# Side-chain changes in a nanobody designed against a RelE/ParE family toxin

The target was a RelE/ParE family toxin from a type II toxin-antitoxin system of Coriobacteriales.

Target sequence: MPAPRILPAAYEDILNIADYRIREVGPNSAETITNRLLDTSDLLEETPLIGPLHHDPALQSMGYRKLLCGHYVCIYRIVDDIPIVYRVFHESQNYTADFLWEM

Starting binder, a 122-residue nanobody (VHH): EVQVVESGGGLVQPGGSLRLSCAASGFKSSNVEAIYGWYRQAPGNQHERVAIIFLDGTTRYPDSVKGRFTISRDNAKNTGYLQMNSLKSEDTAVYYCATLYVSPHRFGYLYWGQGTQVTVSS

Co-folded model of the target and the binder:
């Protein structure tokens, strides 16, 4: 059963989310969202296709999926049967153009 | 239960140096890999991240401390470090270590220390 891989950029996203939550809400809020993301990523090991294909046609055509965790979204796809988490964004971000540019 | 404790703070004159440590304990495994981040908070201000070291060893710093602060880690000791050189009065703050312990299969848990005071004063 292939375990998910979490790319360095996704870890950086989580720490930036934690930084935002610490500044705007407090350390307990940052801890809570990190633990929820941890629980959500465990789903990818058991059910890699749990996230639907991304609604953006360019991302969808490349096989990218989204998995929601509260107001955050993990962007991932399956490569050689391995779920690979590329990024974690806030759902309100207009991240699609920036994500495609960085690829 | 995992605990994170910062140490190494103190009073130092401008231009001086301090080395902070971020010791984590309570893991069931040795050689736990972690991302370390150092934050600081001065009275009346929000927290500011001043250093981060990723799993691959990549480091990042804001312009306010770049060239003066150096983050490092020792995974065998489950300890992160922040070397602070050329200290200025505006570096006065409580410094906190945030650690994100990860595995190749999942995001890790975030642990946040109680902080260590750094005071830069002539």
């Amino acid at each position: 059963m292939p375990a998910p891989r979490i790319l360095p950029a996704a870890y950086e996203d989580i720490l930036n989310i934690a930084d935002y939550r610490i500044r705007e809400v407090g350390p307990n809020s940052a801890e809570t969202i990190t633990n929820r993301l941890l629980d959500t990523s465990d789903l990818l090991e058991e059910t890699p296709l749990i996230g639907p294909l991304h609604h953006d046609p360019a991302l969808q055509s490349m096989g990218y999926r989204k998995l929601l965790c509260g107001h955050y979204v993990c962007i991932y796809r399956i490569v050689d049967d391995i779920p690979i988490v590329y990024r974690v964004f806030h759902e309100s971000q207009n991240y699609t153009a920036d994500f495609l540019w960085e690829m | 239960e995992v605990q994170v404790v910062e140490s190494g703070g103190g009073l130092v004159q401008p231009g001086g140096s301090l080395r902070l440590s971020c010791a984590a304990s309570g893991f069931k495994s040795s050689n736990v890999e972690a991302i370390y981040g150092w934050y600081r908070q001065a009275p009346g201000n929000q927290h500011e991240r001043v250093a981060i070291i990723f799993l691959d060893g990549t480091t990042r710093y804001p312009d306010s401390v770049k060239g003066r602060f150096t983050i490092s880690r020792d995974n065998a000791k489950n300890t992160g470090y922040l070397q602070m050189n050329s200290l200025k009065s505006e570096d006065t703050a409580v410094y906190y270590c945030a650690t994100l312990y990860v595995s190749p299969h999942r995001f890790g848990y975030l642990y946040w220390g109680q902080g260590t005071q750094v005071t830069v004063s002539s």

The site on the target comprised helical stretches from Tyr11 to Glu24 and from Pro27 to Asp42, together with the loop from Ala3 to Ile6. Residues are numbered sequentially along each chain, not by an antibody scheme. None of these binders was made or assayed; all structures and binding effects are predictions.

Each variant introduced one change into the parent sequence, meaning the best binder up to that point. Only changes that improved on the parent were carried forward.

## 1. Arg106Tyr

Binder Arg106, in CDR3, lay against target Leu38 and formed a salt bridge with Asp42. With Arg106Tyr, the predicted hold of the binder on the target was essentially unchanged. The tyrosine only grazed Asp42, while binder Phe107 gained contact with that residue, which may have offset the lost bridge.

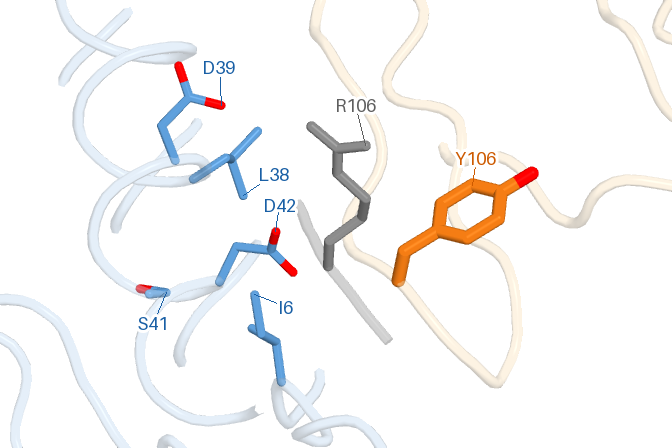
Arg106Tyr, with the old side chain in gray, the new one in orange, and target residues including Leu38 and Asp42 in blue. Each close-up shows one of several predicted models, with close polar atoms joined by dashes; the text follows the consensus of the predictions, so the two can differ.

## 2. His105Phe

Binder His105, in CDR3, made only marginal contact with target Ala3. With His105Phe, computed binding came out about equal to that of the parent sequence. The variant could not be placed reliably on the target, so the contacts of the phenylalanine remained unknown.

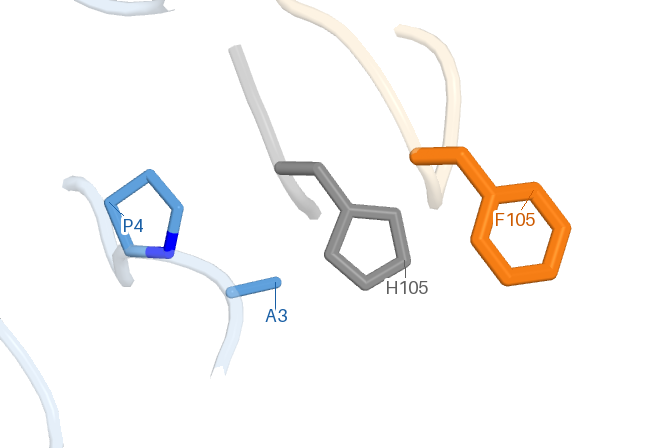
His105Phe, overlaid on the parent's pose, near target Ala3 and Pro4.

## 3. Leu110Lys

Binder Leu110, in CDR3, rested on target Ala30 and Thr34. Modeling suggested that, upon Leu110Lys, the binder retained its affinity. The lysine just reached target Glu31. Binder Tyr109 and Tyr111 gained contacts with target Asn35 and Glu31, while contacts with target Asn16, Asp19 and Ser41 were lost, so gains and losses may have canceled.

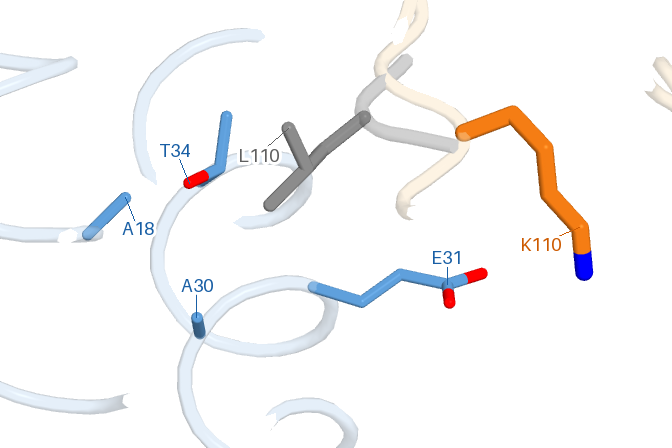
Leu110Lys with target Ala18, Ala30, Glu31 and Thr34.

## 4. Val102Ser

Binder Val102, in CDR3, packed against target Tyr11. With Val102Ser, the modeled hold on the target stayed about the same. No dependable bound structure emerged, although tolerance of a small polar residue suggested that the valine's hydrophobic contact contributed little.

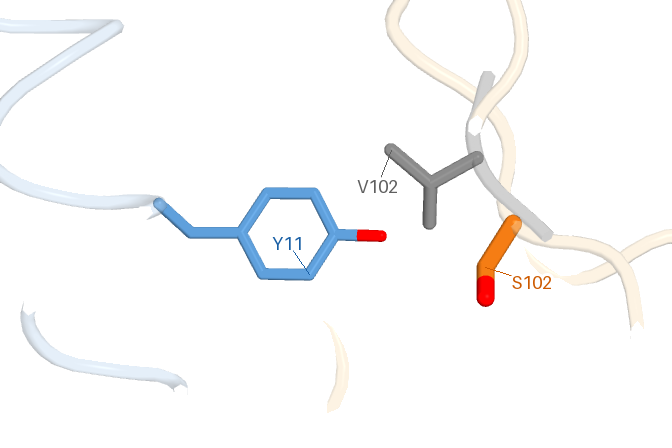
Val102Ser beside target Tyr11.

## 5. Arg106Asn

Asparagine replaced the CDR3 arginine that touched target Leu38 and paired with Asp42. With Arg106Asn, predicted binding came out level with the parent sequence. The binding geometry was uncertain, but the result agreed with the tyrosine variant in suggesting that this parent did not depend on a positive charge there.

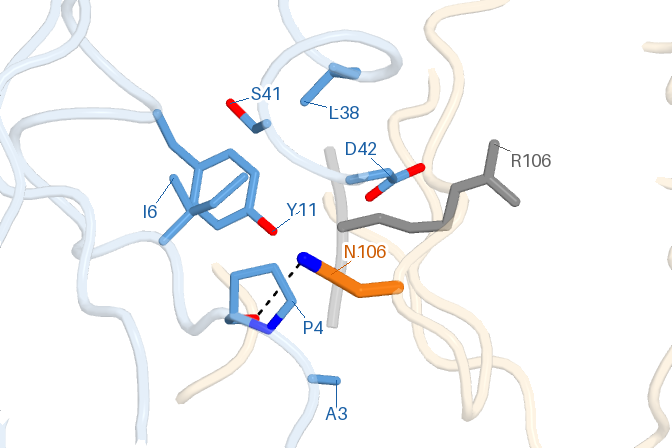
Arg106Asn with target residues including Ile6, Leu38 and Asp42.

## 6. Gly108Ala

Binder Gly108, in CDR3, lightly brushed target Thr34 and Leu38. Modeling suggested that the binder kept its affinity upon Gly108Ala. An added methyl group thus appeared tolerable, though the complex was too uncertain to show where it sat.

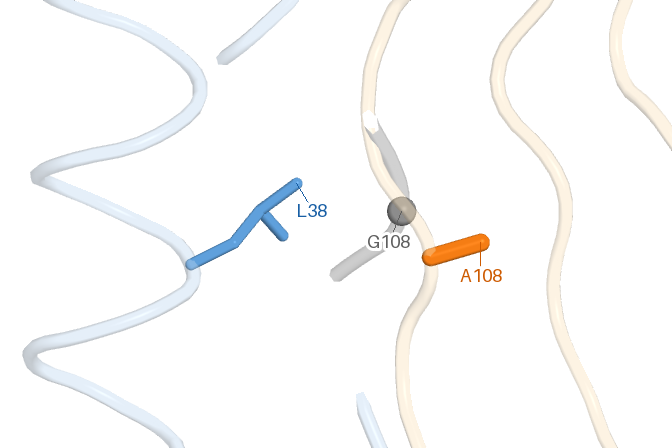
Gly108Ala beside target Leu38.

## 7. Val102Glu

Glutamate replaced the CDR3 valine lying against target Tyr11. With Val102Glu, the binder's predicted hold was about the same as before. The glutamate made only glancing contact with Tyr11, again implying that close packing from this position was dispensable.

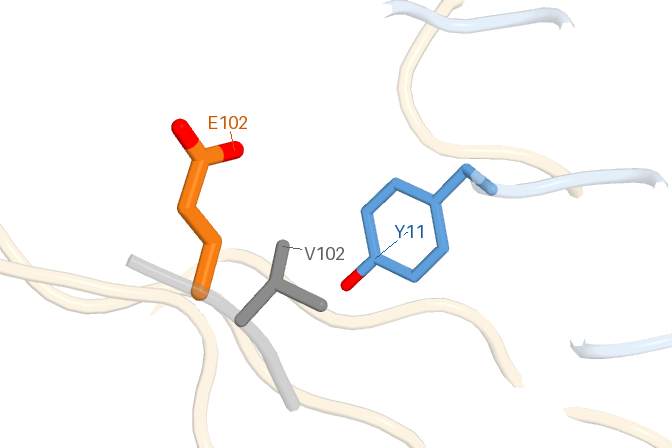
Val102Glu beside target Tyr11.

## 8. Ile52Phe

Binder Ile52, in CDR2, contacted target Leu15. With Ile52Phe, computed binding roughly matched that of the parent sequence. The variant had no well-defined position on the target, leaving open how the larger ring was accommodated.

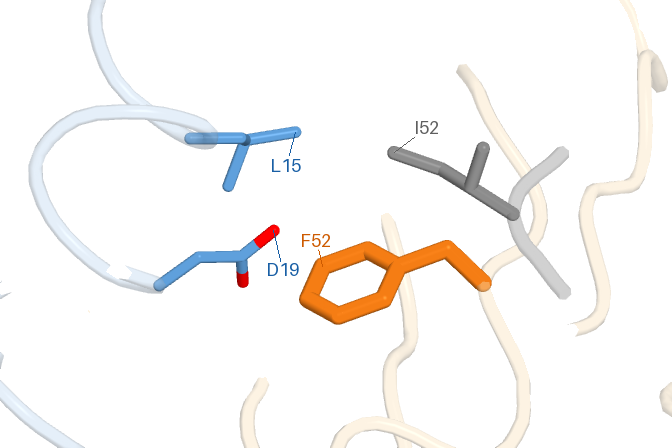
Ile52Phe with target Leu15 and Asp19.

## 9. Ile35Leu

Binder Ile35, in CDR1, sat against target Tyr11. Modeling suggested that affinity was retained upon Ile35Leu. The leucine kept the Tyr11 contact and also reached target Leu15. The two side chains have the same size and similar hydrophobicity, which probably made them interchangeable here.

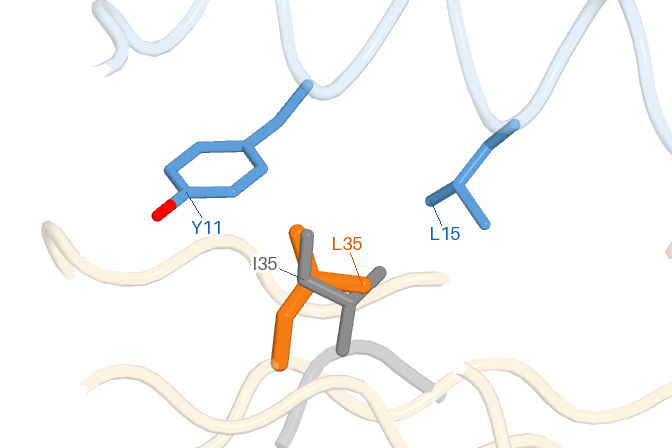
Ile35Leu with target Tyr11 and Leu15.

## 10. Tyr109Ile

Binder Tyr109, in CDR3, lay across target Asn35 and Leu38. With Tyr109Ile, the predicted hold on the target tightened, and the change entered the parent sequence. The isoleucine touched only Leu38, and binder Leu55 lost its contact with target Tyr11. A compact aliphatic side chain may have suited Leu38 or the shape of the loop better, but the contacts alone did not explain the gain.

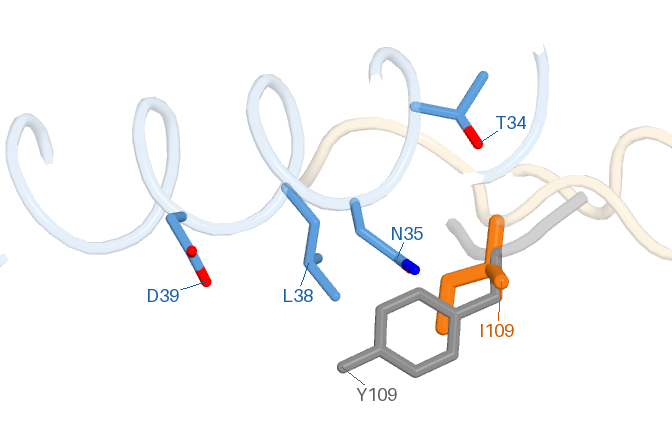
Tyr109Ile with target Thr34, Asn35, Leu38 and Asp39.

## 11. Ser103Phe

Binder Ser103, in CDR3, made a backbone hydrogen bond to target Tyr11. With Ser103Phe, modeled binding came out about equal to that of the new parent. The bond persisted and the ring added no contact, consistent with a position that acted through its main chain.

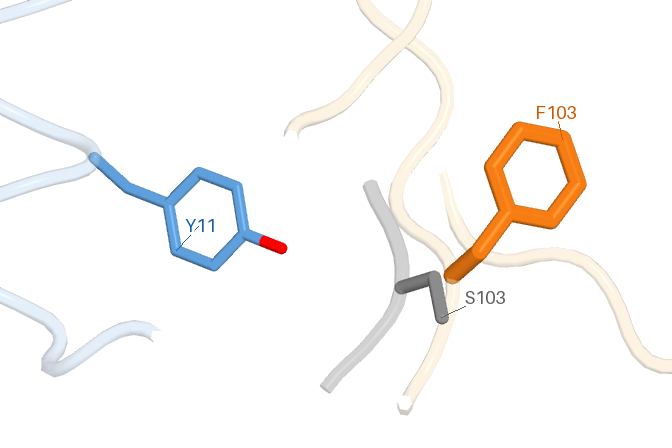
Ser103Phe beside target Tyr11.

## 12. Leu110Phe

In the current parent, CDR3 Leu110 rested on target Thr34 and made a backbone hydrogen bond to it. Modeling suggested that, upon Leu110Phe, the binder gained a great deal of affinity, and the change was carried forward.

The phenylalanine packed against target Leu15, Ala18, Glu31 and Thr34, and its backbone bonded to Asn35. Binder Leu55 regained target Tyr11, while binder Ile52 lost Leu15. The ring probably filled a space between the target's helices, burying nonpolar surface that neither leucine nor lysine had reached.

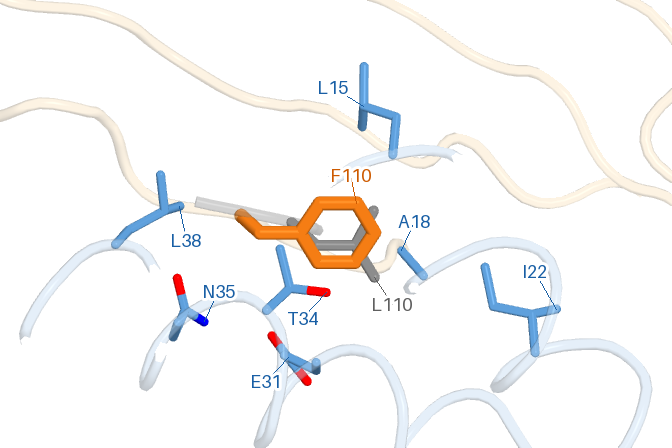
Leu110Phe among target residues including Leu15, Ala18, Glu31, Thr34 and Asn35.

## 13. Phe110Gly

This change removed the CDR3 ring that contacted target Leu15, Ala18, Glu31 and Thr34. With Phe110Gly, the predicted hold loosened sharply, and phenylalanine was kept. No reliable bound arrangement was found. Glycine presumably left the space between the helices empty and may also have made the loop more flexible.

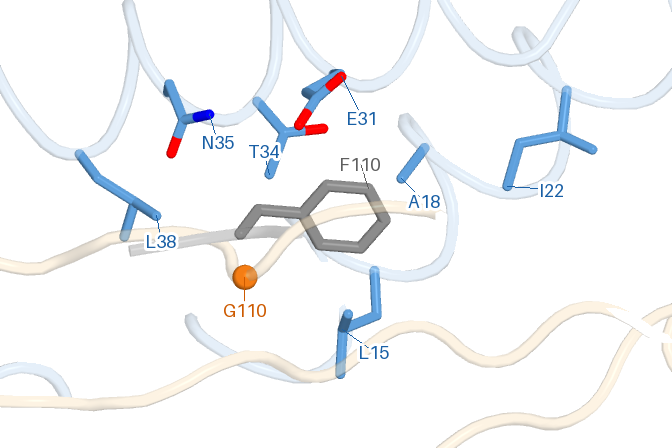
Phe110Gly, overlaid on the parent's pose, with target residues including Leu15, Ala18, Glu31 and Thr34.

## 14. Gly108Met

Binder Gly108, in CDR3, now only skimmed target Leu38. With Gly108Met, computed binding came out far weaker than for the parent sequence.

The methionine lay against target Ile6 and Leu38, and the binder gained contacts elsewhere, including a salt bridge from its Arg49 to target Asp19. However, binder Arg106 lost its salt bridges to target Asp39 and Asp42, and binder Leu100 lost target Leu15. The added bulk probably displaced CDR3 at a cost that the new contacts could not repay.

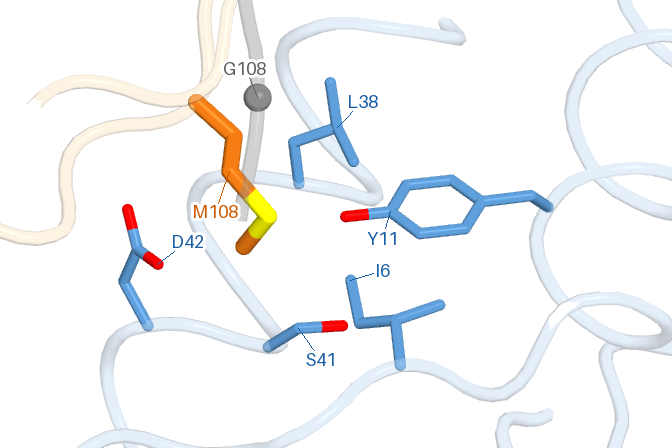
Gly108Met with target residues including Ile6, Leu38 and Asp42.

## 15. Phe54Met

Binder Phe54, in CDR2, covered target Glu12 and Leu15. Modeling suggested that the binder retained its affinity upon Phe54Met. Methionine touched the same residues, although binder Ile35 lost target Tyr11 and binder Leu100 lost target Leu15. A flexible hydrophobic chain apparently served about as well as the ring.

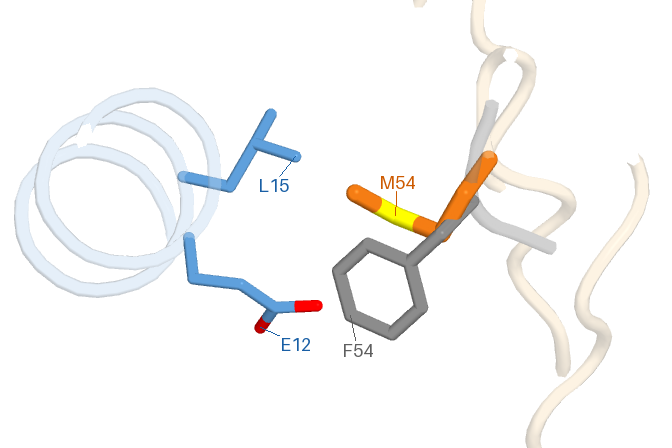
Phe54Met with target Glu12 and Leu15.

## 16. Val102Trp

Tryptophan replaced the CDR3 valine that packed against target Tyr11. With Val102Trp, the modeled hold on the target loosened. The tryptophan scarcely met Tyr11, and binder Ile35, Tyr39 and Phe54 lost their packing against target Tyr11, Asp19 and Glu12, respectively. Since serine and glutamate had been tolerated in an earlier parent, the likely cause was bulk that disturbed the surrounding interface.

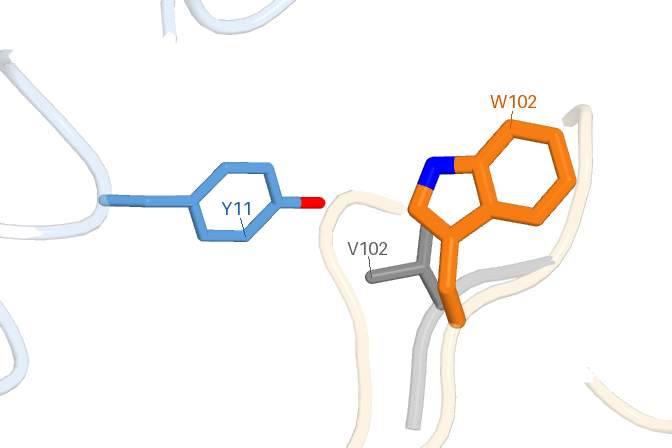
Val102Trp beside target Tyr11.

## 17. Gly108Val

Valine replaced the CDR3 glycine at the edge of target Leu38. With Gly108Val, predicted binding came out much weaker than for the parent sequence. The valine contacted target Tyr11 and Leu38. Binder Arg49 and Ile52 gained contacts, but binder Ile35 and Phe54 lost target Leu15, and binder Leu100 lost Leu38. Together with the alanine and methionine variants, this suggested room for little more than a methyl group.

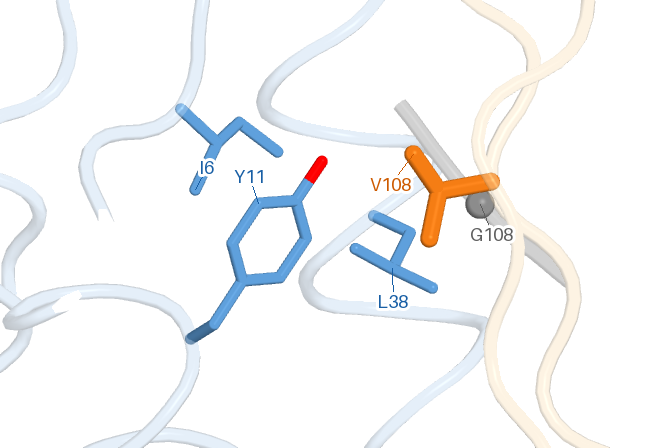
Gly108Val with target Ile6, Tyr11 and Leu38.

## 18. Phe107Arg

Binder Phe107, in CDR3, lay against target Pro4, Arg5, Ile6 and Ser41, with backbone hydrogen bonds to Tyr11 and Asp42. Modeling suggested that, upon Phe107Arg, the binder gained affinity, and the variant became the parent sequence.

The arginine kept those backbone bonds and packed against target Pro4, Ile6 and Asp42. It added a hydrogen bond to the Pro4 backbone and a salt bridge with Asp42, while binder Ile52 regained target Leu15. Arginine probably suited this mixed surface because its aliphatic stem preserved packing while its charged tip engaged polar groups that a phenyl ring could not.

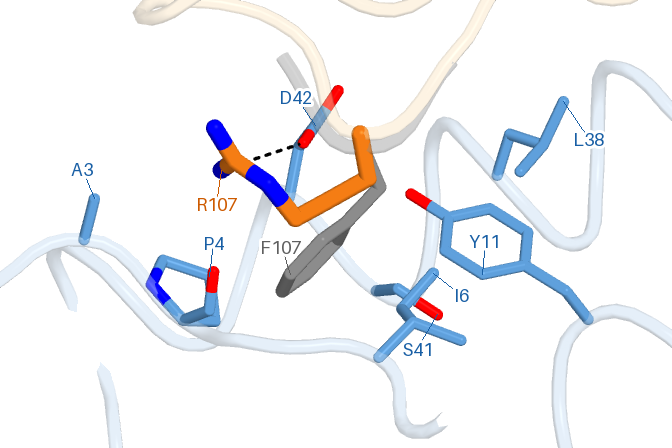
Phe107Arg with target residues including Pro4, Ile6, Tyr11 and Asp42.

## 19. Arg106Tyr

This change was revisited in the current parent, where CDR3 Arg106 formed salt bridges with target Asp39 and Asp42. With Arg106Tyr, the predicted hold loosened greatly, and arginine was kept. The tyrosine found no stable partner on the target. Binder Arg107 also lost its backbone bond to target Tyr11, although binder Val102 gained contact there.

The same change had been neutral in the starting sequence, where Arg106 did not pair with Asp39. The intervening changes had probably settled CDR3 into an arrangement that relied more heavily on this arginine.

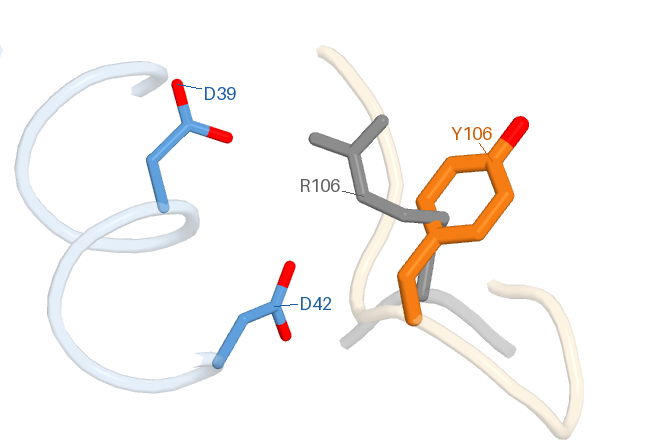
Arg106Tyr with target Asp39 and Asp42.

## The best design and what the target favored

The best design combined Tyr109Ile, Leu110Phe and Phe107Arg, all in CDR3. It was predicted to bind far better than the starting nanobody, and its interface was modeled with confidence.

Final sequence: EVQVVESGGGLVQPGGSLRLSCAASGFKSSNVEAIYGWYRQAPGNQHERVAIIFLDGTTRYPDSVKGRFTISRDNAKNTGYLQMNSLKSEDTAVYYCATLYVSPHRRGIFYWGQGTQVTVSS

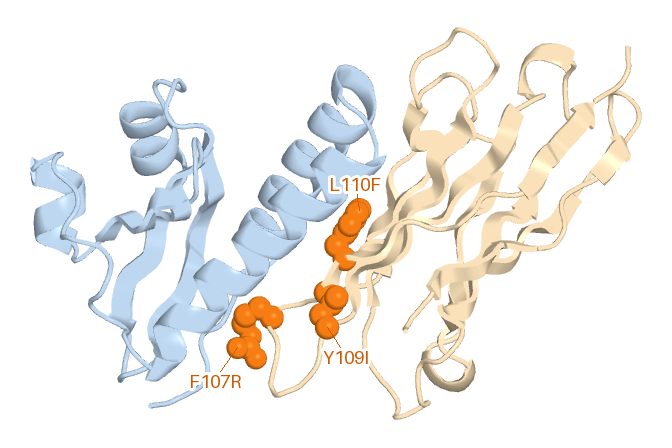
The final complex, with the target in pale blue, the binder in pale orange, and the side chains that differ from the start as orange spheres.

Above all, the predictions favored phenylalanine at binder position 110, where a large hydrophobic ring spanned target Leu15, Ala18, Glu31 and Thr34. In that setting they favored arginines at 106 and 107, facing the acidic patch of target Asp39 and Asp42, with Arg107 also bonding to the target loop at Pro4. At 109, beside target Leu38, aliphatic isoleucine was preferred to tyrosine.

In the final model, binder Ile35, Ile52, Phe54, Leu55 and Leu100 formed a hydrophobic surface around target Tyr11 and Leu15, and the hydrophobic replacements tried at 35, 52 and 54 brought no predicted gain. Binder Arg60 paired with target Glu12, while framework Tyr39, Gln46, His47 and Trp112 engaged the target between Asp19 and Pro27. These last positions were not varied, so their preferences remained untested.

The predictions disfavored removing the ring at 110, placing valine or methionine at 108, introducing tryptophan at 102, and exchanging Arg106 for tyrosine in the final loop. Added bulk appeared to help where the target offered a space to fill, and a change tolerated in one parent could become costly once its neighbors had changed.